Researcher: The site is a mixed surface of charged side chains, hydrophobic patches and exposed backbone, so a binder has to make up for the water it strips from polar groups while fitting the nonpolar ones. It belongs to a bacterial type II toxin-antitoxin mRNA interferase toxin of the RelE/StbE family.

The target sequence is: MTDFRIFETDQFQEDLKQIARSGMPKILHKLSEYVYPQLRSNPATGANIKRLKGQYSDLWRYRIGAWRFFYRIDEKSRVVSMVTAVHRSSPY

The starting nanobody is: EVQLVESGGGLVQPGGSLTLSCAASGFDIEDFYMAWYRQAPGKKRELVAGINLDGSANYADSVKGRFTISRDNAKNSVYLQMNSLRAEDTAVYYCAAKNLIKGYRDRGIYWGQGTLVTVSS

Computed backbone of the complex, before any changes:
């Protein structure tokens, strides 16, 4: 069974650039060191992972610290598409 | 099926208090920005209060200091404590859940059916 590949959408890359310019860049290290290895191995299961419901049921969420990373899973192509990074304090 | 169900509306005298509740089902509010809106007869629906994922809140100027929004993710519920009520607060109050997921905002806002608050002598 091959690991999933991570694909970062344009929106997610913009979110990462904003995080890099912020006072909270340490989450970028955690993304690469903790979140991505788990998503590559098993993106559908984990204490930090939840599938959204209703009209968002194509989305999954990884929660770490004050951050949520939303993504889609394509089982057929074995790709995890990272959609948005959201901080708990983010305004609407 | 996704639902937001408001309760706690009713008739109250000016200066009185009410607590509105919003119970969510079919999804988990912990990942959503939650809000209360209101619509008086003949007026557009307006934002009253919103609450971020971390519990920090914002308010319309007309209700600051009188209304308090809160969320209880374990109960999947949102509340609006309304104090020092005025005739101008008379409206149907709606609970709303709004996603923070860029590219998914065109999927709309989850709305409740509303609960009527009447402030009258």
């Amino acid at each position: 069974m091959t690991d999933f590949r991570i694909f970062e959408t344009d929106q997610f890359q913009e979110d990462l650039k904003q995080i890099a310019r912020s006072g909270m860049p340490k989450i970028l290290h955690k993304l690469s060191e903790y979140v991505y290895p788990q998503l590559r191995s098993n993106p559908a299961t984990g204490a930090n992972i939840k599938r959204l419901k209703g009209q968002y049921s194509d989305l999954w969420r990884y929660r770490i610290g004050a951050w949520r990373f939303f993504y889609r899973i394509d089982e057929k192509s074995r790709v995890v598409s990272m959609v948005t990074a959201v901080h708990r304090s983010s305004p609407y | 099926e996704v639902q937001l169900v408001e309760s706690g509306g009713g008739l109250v005298q000016p200066g009185g208090s009410l607590t509105l509740s919003c119970a969510a089902s079919g999804f988990d509010i912990e990942d959503f920005y939650m809000a209360w809106y209101r619509q008086a007869p003949g007026k557009k629906r307006e934002l009253v209060a919103g609450i971020n994922l971390d519990g920090s809140a914002n308010y319309a100027d007309s209700v600051k200091g009188r209304f308090t929004i809160s969320r209880d993710n374990a109960k999947n519920s949102v509340y609006l404590q309304m104090n020092s009520l005025r005739a101008e607060d008379t409206a149907v109050y709606y609970c709303a859940a709004k996603n923070l997921i860029k590219g998914y905002r065109d999927r709309g806002i989850y709305w409740g059916q509303g609960t009527l608050v009447t402030v009258s002598s």

Modeller: Every verdict on binding here comes from evaluating predicted interfaces, so structures and outcomes alike are computed, not measured. Numbering runs sequentially along each chain and follows no antibody scheme.

Researcher: What does K102R+R107P, in the binder's CDR3, do?

Modeller: Predicted affinity is lower than for the starting design, which remains the current lead. Arg102 still touches target Gln11 but lacks the lysine's backbone hydrogen bond to target Thr84. Pro107 gains a backbone bond to target Tyr56 while giving up the arginine's bonds to target Gln55 and salt bridge with Asp58. Neither mutation can be blamed alone.

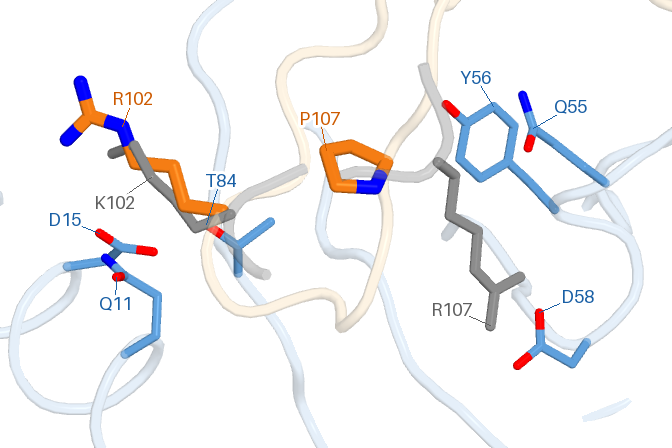
K102R+R107P near target Gln11, Gln55, Tyr56, Asp58 and Thr84, with old side chains gray, new ones orange and target residues blue. Only one of the repeated predictions is pictured each time, with dashes for its possible hydrogen bonds; some don't hold up in repeat predictions, and the text doesn't count them.

Researcher: And F32W+N52L, in CDR1 and CDR2?

Modeller: The pair is computed to be unfavorable. Trp32 rests against target Tyr56 as phenylalanine does, and Leu52 meets target Ser89 and Pro91, which asparagine only grazes. Some CDR3 contacts with target Val83, Thr84 and Tyr92 disappear, so the added bulk may disturb the fit elsewhere.

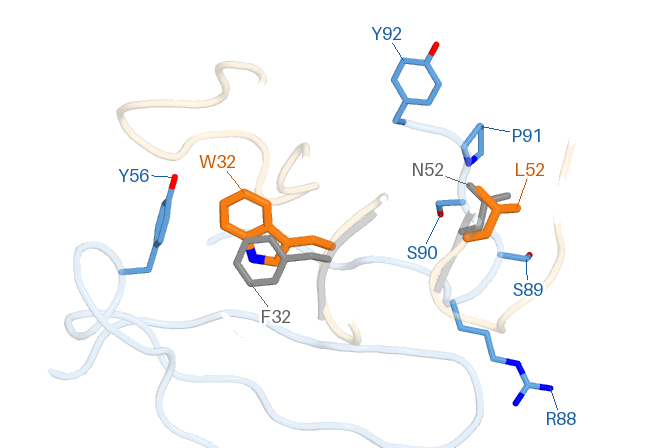
F32W+N52L beside target Tyr56 and the loop from Arg88 to Tyr92.

Researcher: How does D31W in CDR1 fare?

Modeller: It is predicted to be very harmful. Binder Asp31 forms salt bridges with target Arg61 and Arg68, whereas the variant cannot be placed reliably. A large neutral ring presumably suits this basic patch poorly.

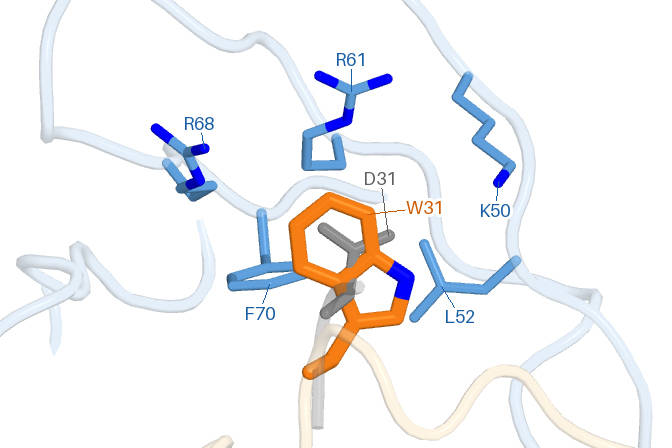
D31W with target Lys50, Arg61, Arg68 and Phe70.

Researcher: What about N99S+K102R in CDR3?

Modeller: Predicted affinity is higher, and this variant becomes the current lead. Ser99 preserves the asparagine's hydrogen bond and contact with target Tyr56. Arg102 stays against target Gln11, forms a salt bridge with Asp15, and hydrogen bonds to Thr84 and the Ala85 backbone. Its broad guanidinium group plausibly serves more partners than lysine can, though the gain belongs to the pair.

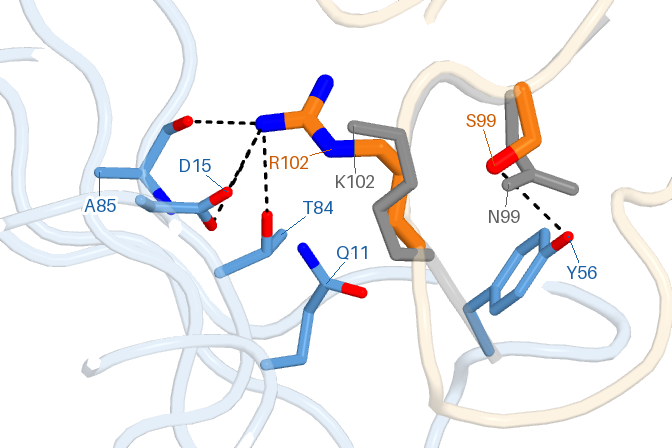
N99S+K102R among target Gln11, Asp15, Tyr56, Thr84 and Ala85.

Researcher: What happens with L100F, in the same loop?

Modeller: It is computed to be strongly unfavorable. Binder Leu100 lies against target Val86 and Tyr92; phenylalanine keeps Val86 but trades Tyr92 for Phe70. Binder Arg102 also loses its bond to target Ala85, suggesting that the ring displaces its neighbors.

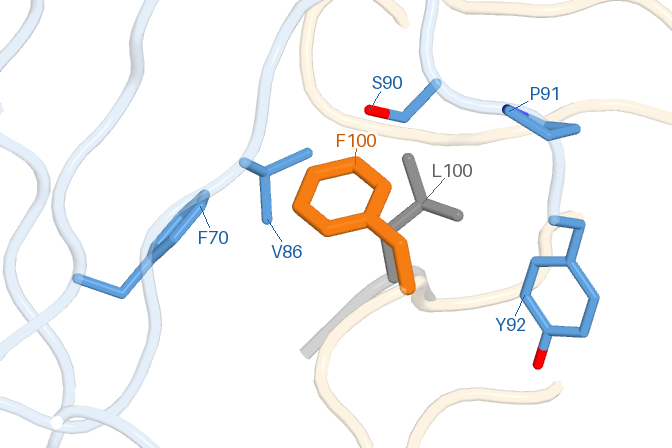
L100F near target Phe70, Val86 and Tyr92.

Researcher: And R102N+R105K, also in CDR3?

Modeller: That combination is predicted to be harmful. Lys105 retains the arginine's salt bridge with target Asp58 and bond to the Gln55 backbone. The short, neutral Asn102 keeps only target Gln11, losing Asp15, Thr84 and Ala85. This points toward position 102 without isolating it.

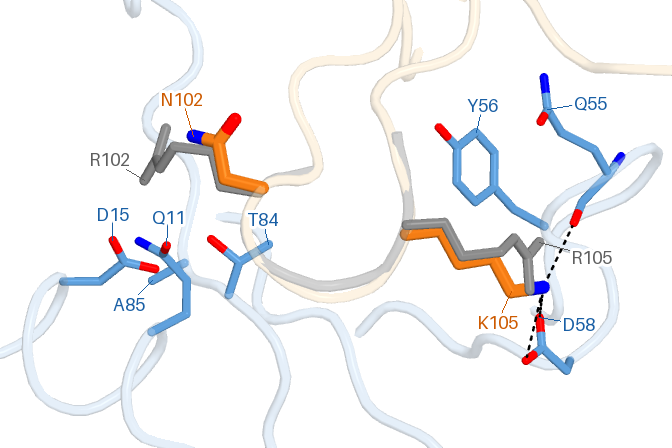
R102N+R105K with target Gln11, Asp15, Gln55, Asp58, Thr84 and Ala85.

Researcher: What comes of D54G in CDR2?

Modeller: It is computed to be favorable and joins the current lead. The backbone hydrogen bond with target Arg88 survives, the aspartate's packing against Arg88 and Ser89 goes, and binder Asn52 now meets target Ser89. Glycine may let the turn make that backbone pairing with less strain.

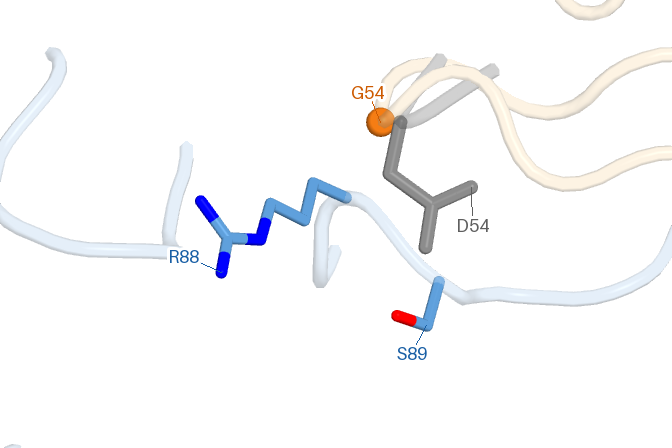
D54G beside target Arg88 and Ser89.

Researcher: What about R107P by itself, on this background?

Modeller: Here it is predicted to be helpful, and it is carried forward. Binder Arg107 by now only brushes the target, so there is little to lose. Proline settles against target Gln55 and Tyr56 and may stiffen CDR3, while a backbone bond to Tyr56 passes from binder Gly108 to Arg105. In the starting design Arg107 has a salt bridge to give up, which may help explain the earlier result.

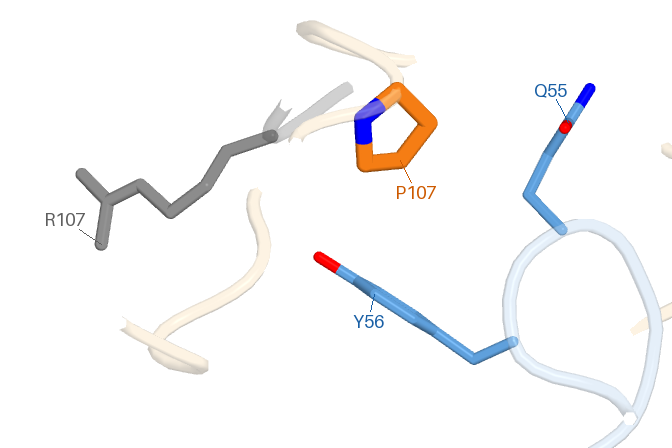
R107P near target Gln55 and Tyr56, with the old binder laid onto the new pose.

Researcher: How does L100F behave in this current lead?

Modeller: Predicted affinity is again much lower. Phe100 touches target Val86 and Ser90, and new hydrogen bonds from binder Tyr37 and Asn52 do not compensate. On both backgrounds position 100 loses target Tyr92, so leucine's shape seems to matter more than extra hydrophobic area.

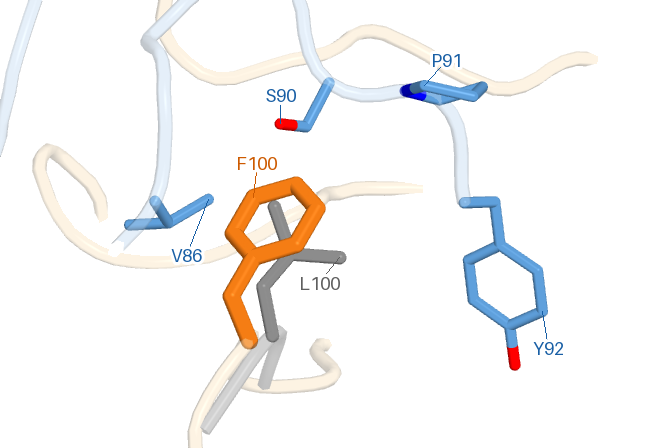
L100F with target Val86, Ser90, Pro91 and Tyr92.

Researcher: And G103Y in CDR3?

Modeller: It is computed to be unfavorable. Glycine hardly engages the target, while tyrosine reaches target Val83. However, binder Ile101 loses target Thr84, and binder Arg102 loses its bonds to Thr84 and Ala85. The new contact apparently costs more useful ones next door.

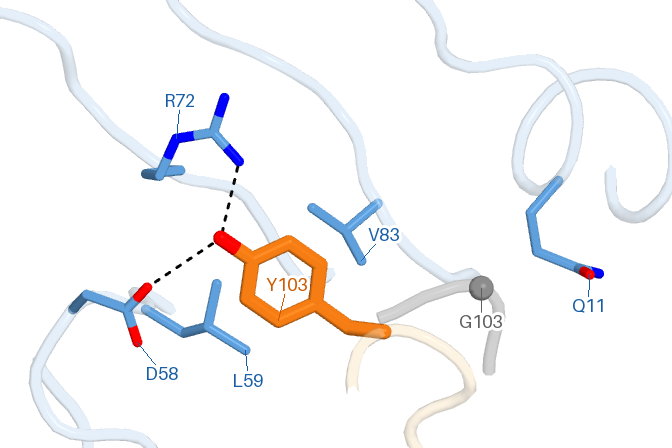
G103Y near target Gln11, Leu59, Arg72 and Val83.

Researcher: What does Y104R do, one position along?

Modeller: Predicted affinity is lower. Binder Tyr104 hydrogen bonds to target Asp58 and lies against Tyr56, Leu59 and Val83. Arginine makes a salt bridge with Asp58 but loses Val83 and sits near target Arg72, where repulsion may offset the new attraction.

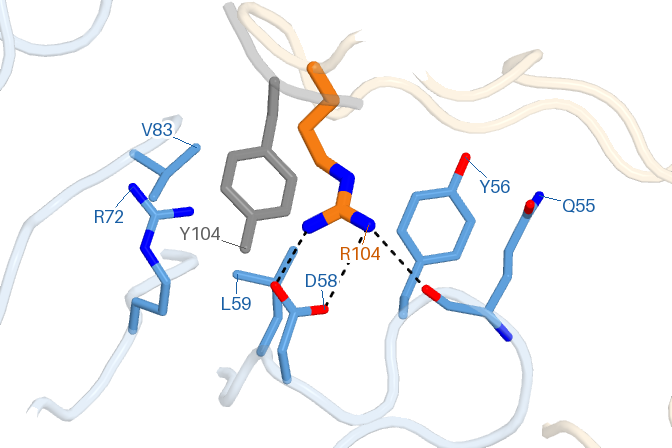
Y104R among target Tyr56, Asp58, Leu59, Arg72 and Val83.

Researcher: How about D28W+Y110Q, in CDR1 and CDR3?

Modeller: The pair is predicted to be harmless but no real gain, so the current lead stands. Trp28 replaces salt bridges to target Lys50 and Lys53 with packing against those lysines, and Gln110 largely gives up the tyrosine's contact with target Gln55. Either both positions are tolerant or the effects cancel.

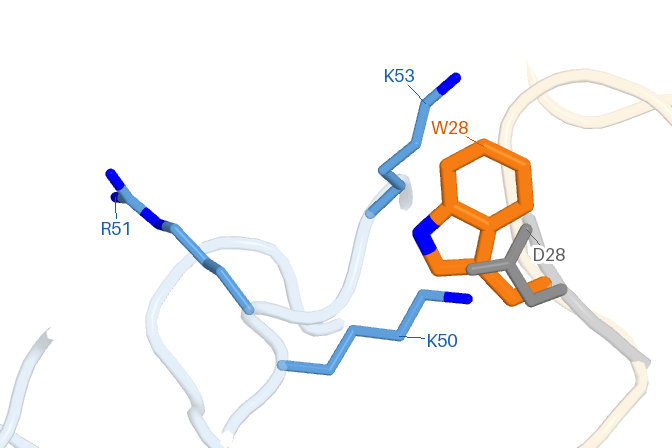
D28W beside target Lys50, Arg51 and Lys53.

Researcher: And I101W in CDR3?

Modeller: This mutation is predicted to be harmful. Binder Ile101 nestles among target Tyr56, Leu59, Phe70 and Thr84, and tryptophan exchanges Thr84 for Leu52. Backbone bonds from binder Gly26 to target Gly54 and from binder Leu53 to target Arg88 vanish, as though the larger ring reseats the nanobody.

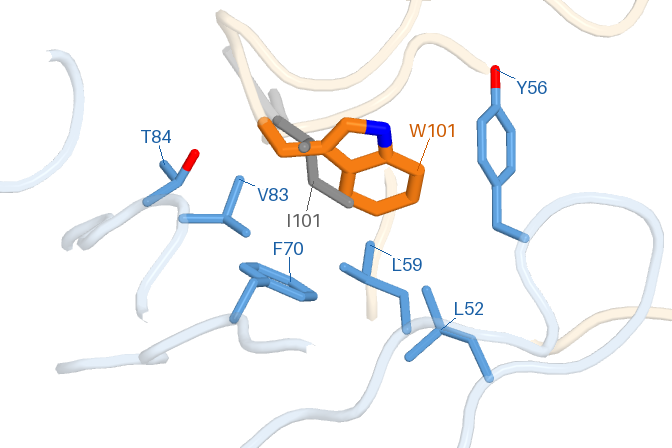
I101W with target Leu52, Tyr56, Leu59, Phe70 and Thr84.

Researcher: What is the result of S99I+R105G, both in CDR3?

Modeller: The variant is computed to be unfavorable. Ile99 has no hydroxyl, bonds to target Tyr56 through its backbone, and reaches Phe70. Gly105 loses the arginine's links to target Gln55, Tyr56 and Asp58, gaining a backbone bond to Arg72. The whole binder shifts and its Asp28 parts from target Lys53; either mutation could be responsible.

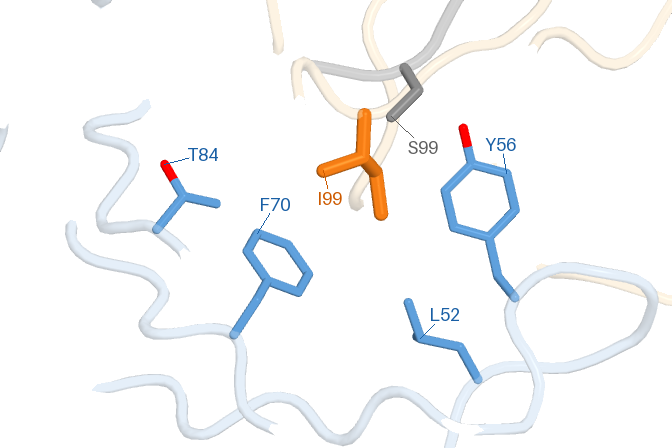
S99I near target Leu52, Tyr56, Phe70 and Thr84.

Researcher: And S99L alone?

Modeller: Predicted affinity is far lower. Leucine touches target Leu52, Tyr56 and Phe70 but lacks the serine's hydrogen bond to Tyr56. Binder Gly26 and Asp28 also lose their hold on target Gly54 and Lys53. A small polar side chain seems to fit better here.

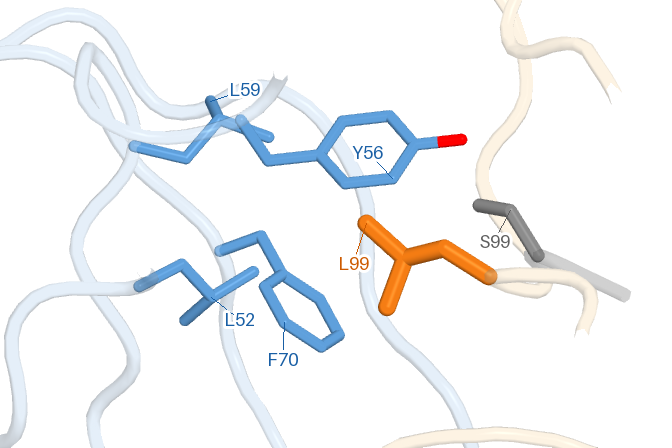
S99L among target Leu52, Tyr56, Leu59 and Phe70.

Researcher: What about I101N?

Modeller: It is predicted to be severely harmful, and no dependable binding arrangement emerges. Asparagine would put an amide where isoleucine covers target Leu59 and Phe70, probably shedding water without finding good polar partners.

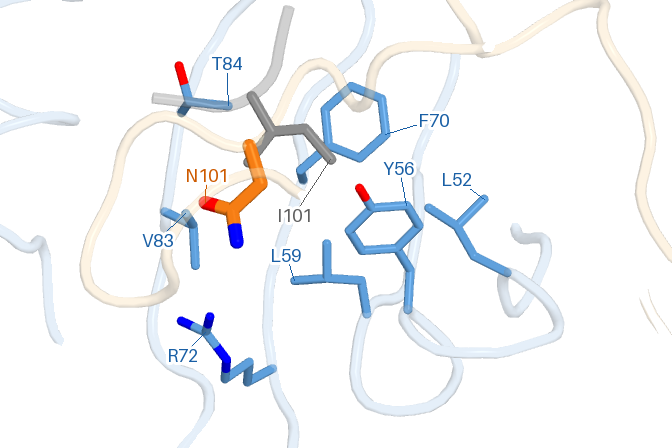
I101N with target Tyr56, Leu59, Phe70 and Thr84.

Researcher: How does G26E in CDR1 turn out?

Modeller: It is computed to be highly unfavorable. Binder Gly26 pairs backbone to backbone with target Gly54, whereas glutamate only skims that loop. The bond may depend on a conformation that glycine adopts more easily.

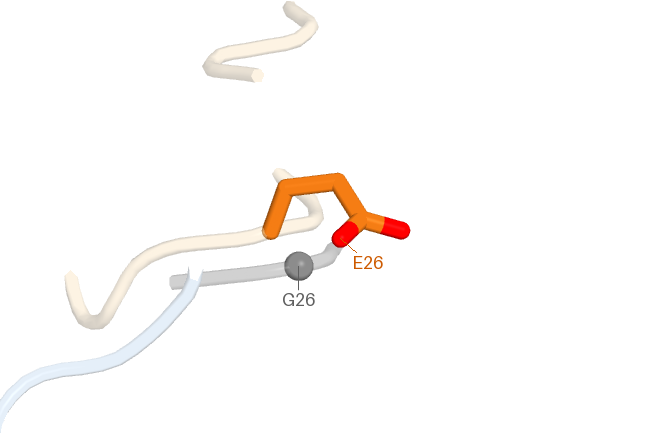
G26E, with no target residue close enough to be drawn.

Researcher: And D31K, in the same loop?

Modeller: Predicted affinity is much lower. In the current lead, Asp31 forms salt bridges with target Lys50, Arg61 and Arg68 and touches Phe70. The lysine variant has no trustworthy placement, plausibly because attraction turns into repulsion. Together with D31W, this suggests a need for a small acidic residue.

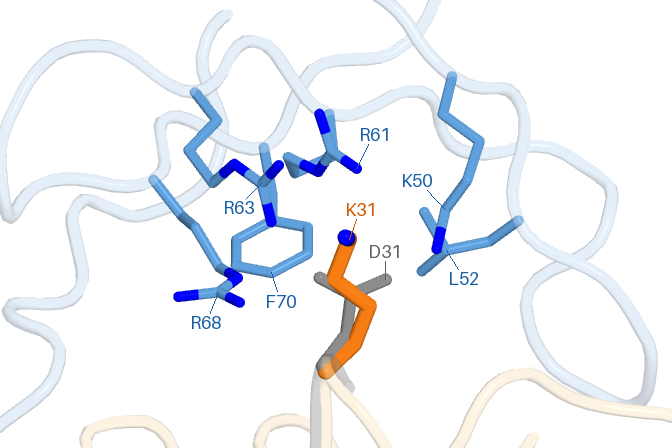
D31K laid onto the earlier design's pose, near target Lys50, Arg61, Arg63, Arg68 and Phe70.

Researcher: Which design is best overall?

Modeller: The one carrying D54G+N99S+K102R+R107P, whose predicted affinity is far higher than the starting design's and whose interface is modelled with confidence.

Its sequence is: EVQLVESGGGLVQPGGSLTLSCAASGFDIEDFYMAWYRQAPGKKRELVAGINLGGSANYADSVKGRFTISRDNAKNSVYLQMNSLRAEDTAVYYCAAKSLIRGYRDPGIYWGQGTLVTVSS

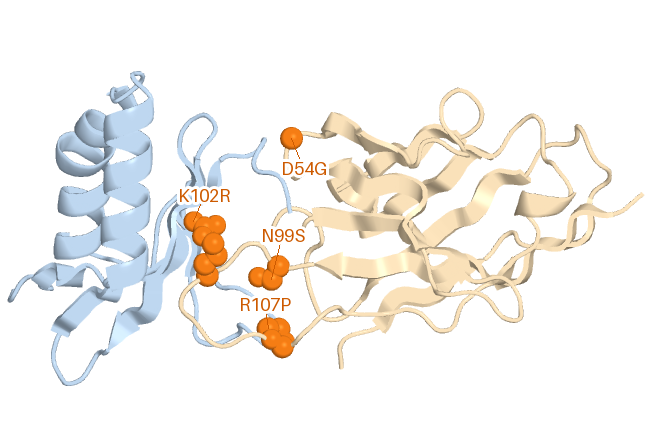
The whole final complex, with the target pale blue, the binder pale orange and side chains that differ from the start as orange spheres.

Researcher: So what does this target want from a binder?

Modeller: The predictions favor an acidic CDR1 facing target Lys50, Arg61, Arg63 and Arg68, with the clearest evidence for binder Asp31 and further salt bridges from Glu30. In CDR3 they favor a small polar Ser99 at target Tyr56, aliphatic Leu100 against target Val86 and Tyr92, and aliphatic Ile101 against target Leu59 and Phe70. Around these, binder Arg102 reaches target Asp15, while binder Tyr104 and Arg105 engage target Asp58. Backbone shape appears to count too, with glycine preferred at binder positions 26, 54 and 103, and proline at 107 once the arginine there is idle.

They disfavor bulk or positive charge at binder position 31, larger hydrophobic residues at 99, aromatic rings at 100, 101 or 103, a polar amide at 101, and arginine at 104. A bigger side chain often finds a new contact on this surface, but is predicted to lose overall when it disturbs the hydrogen bonds and packing already in place.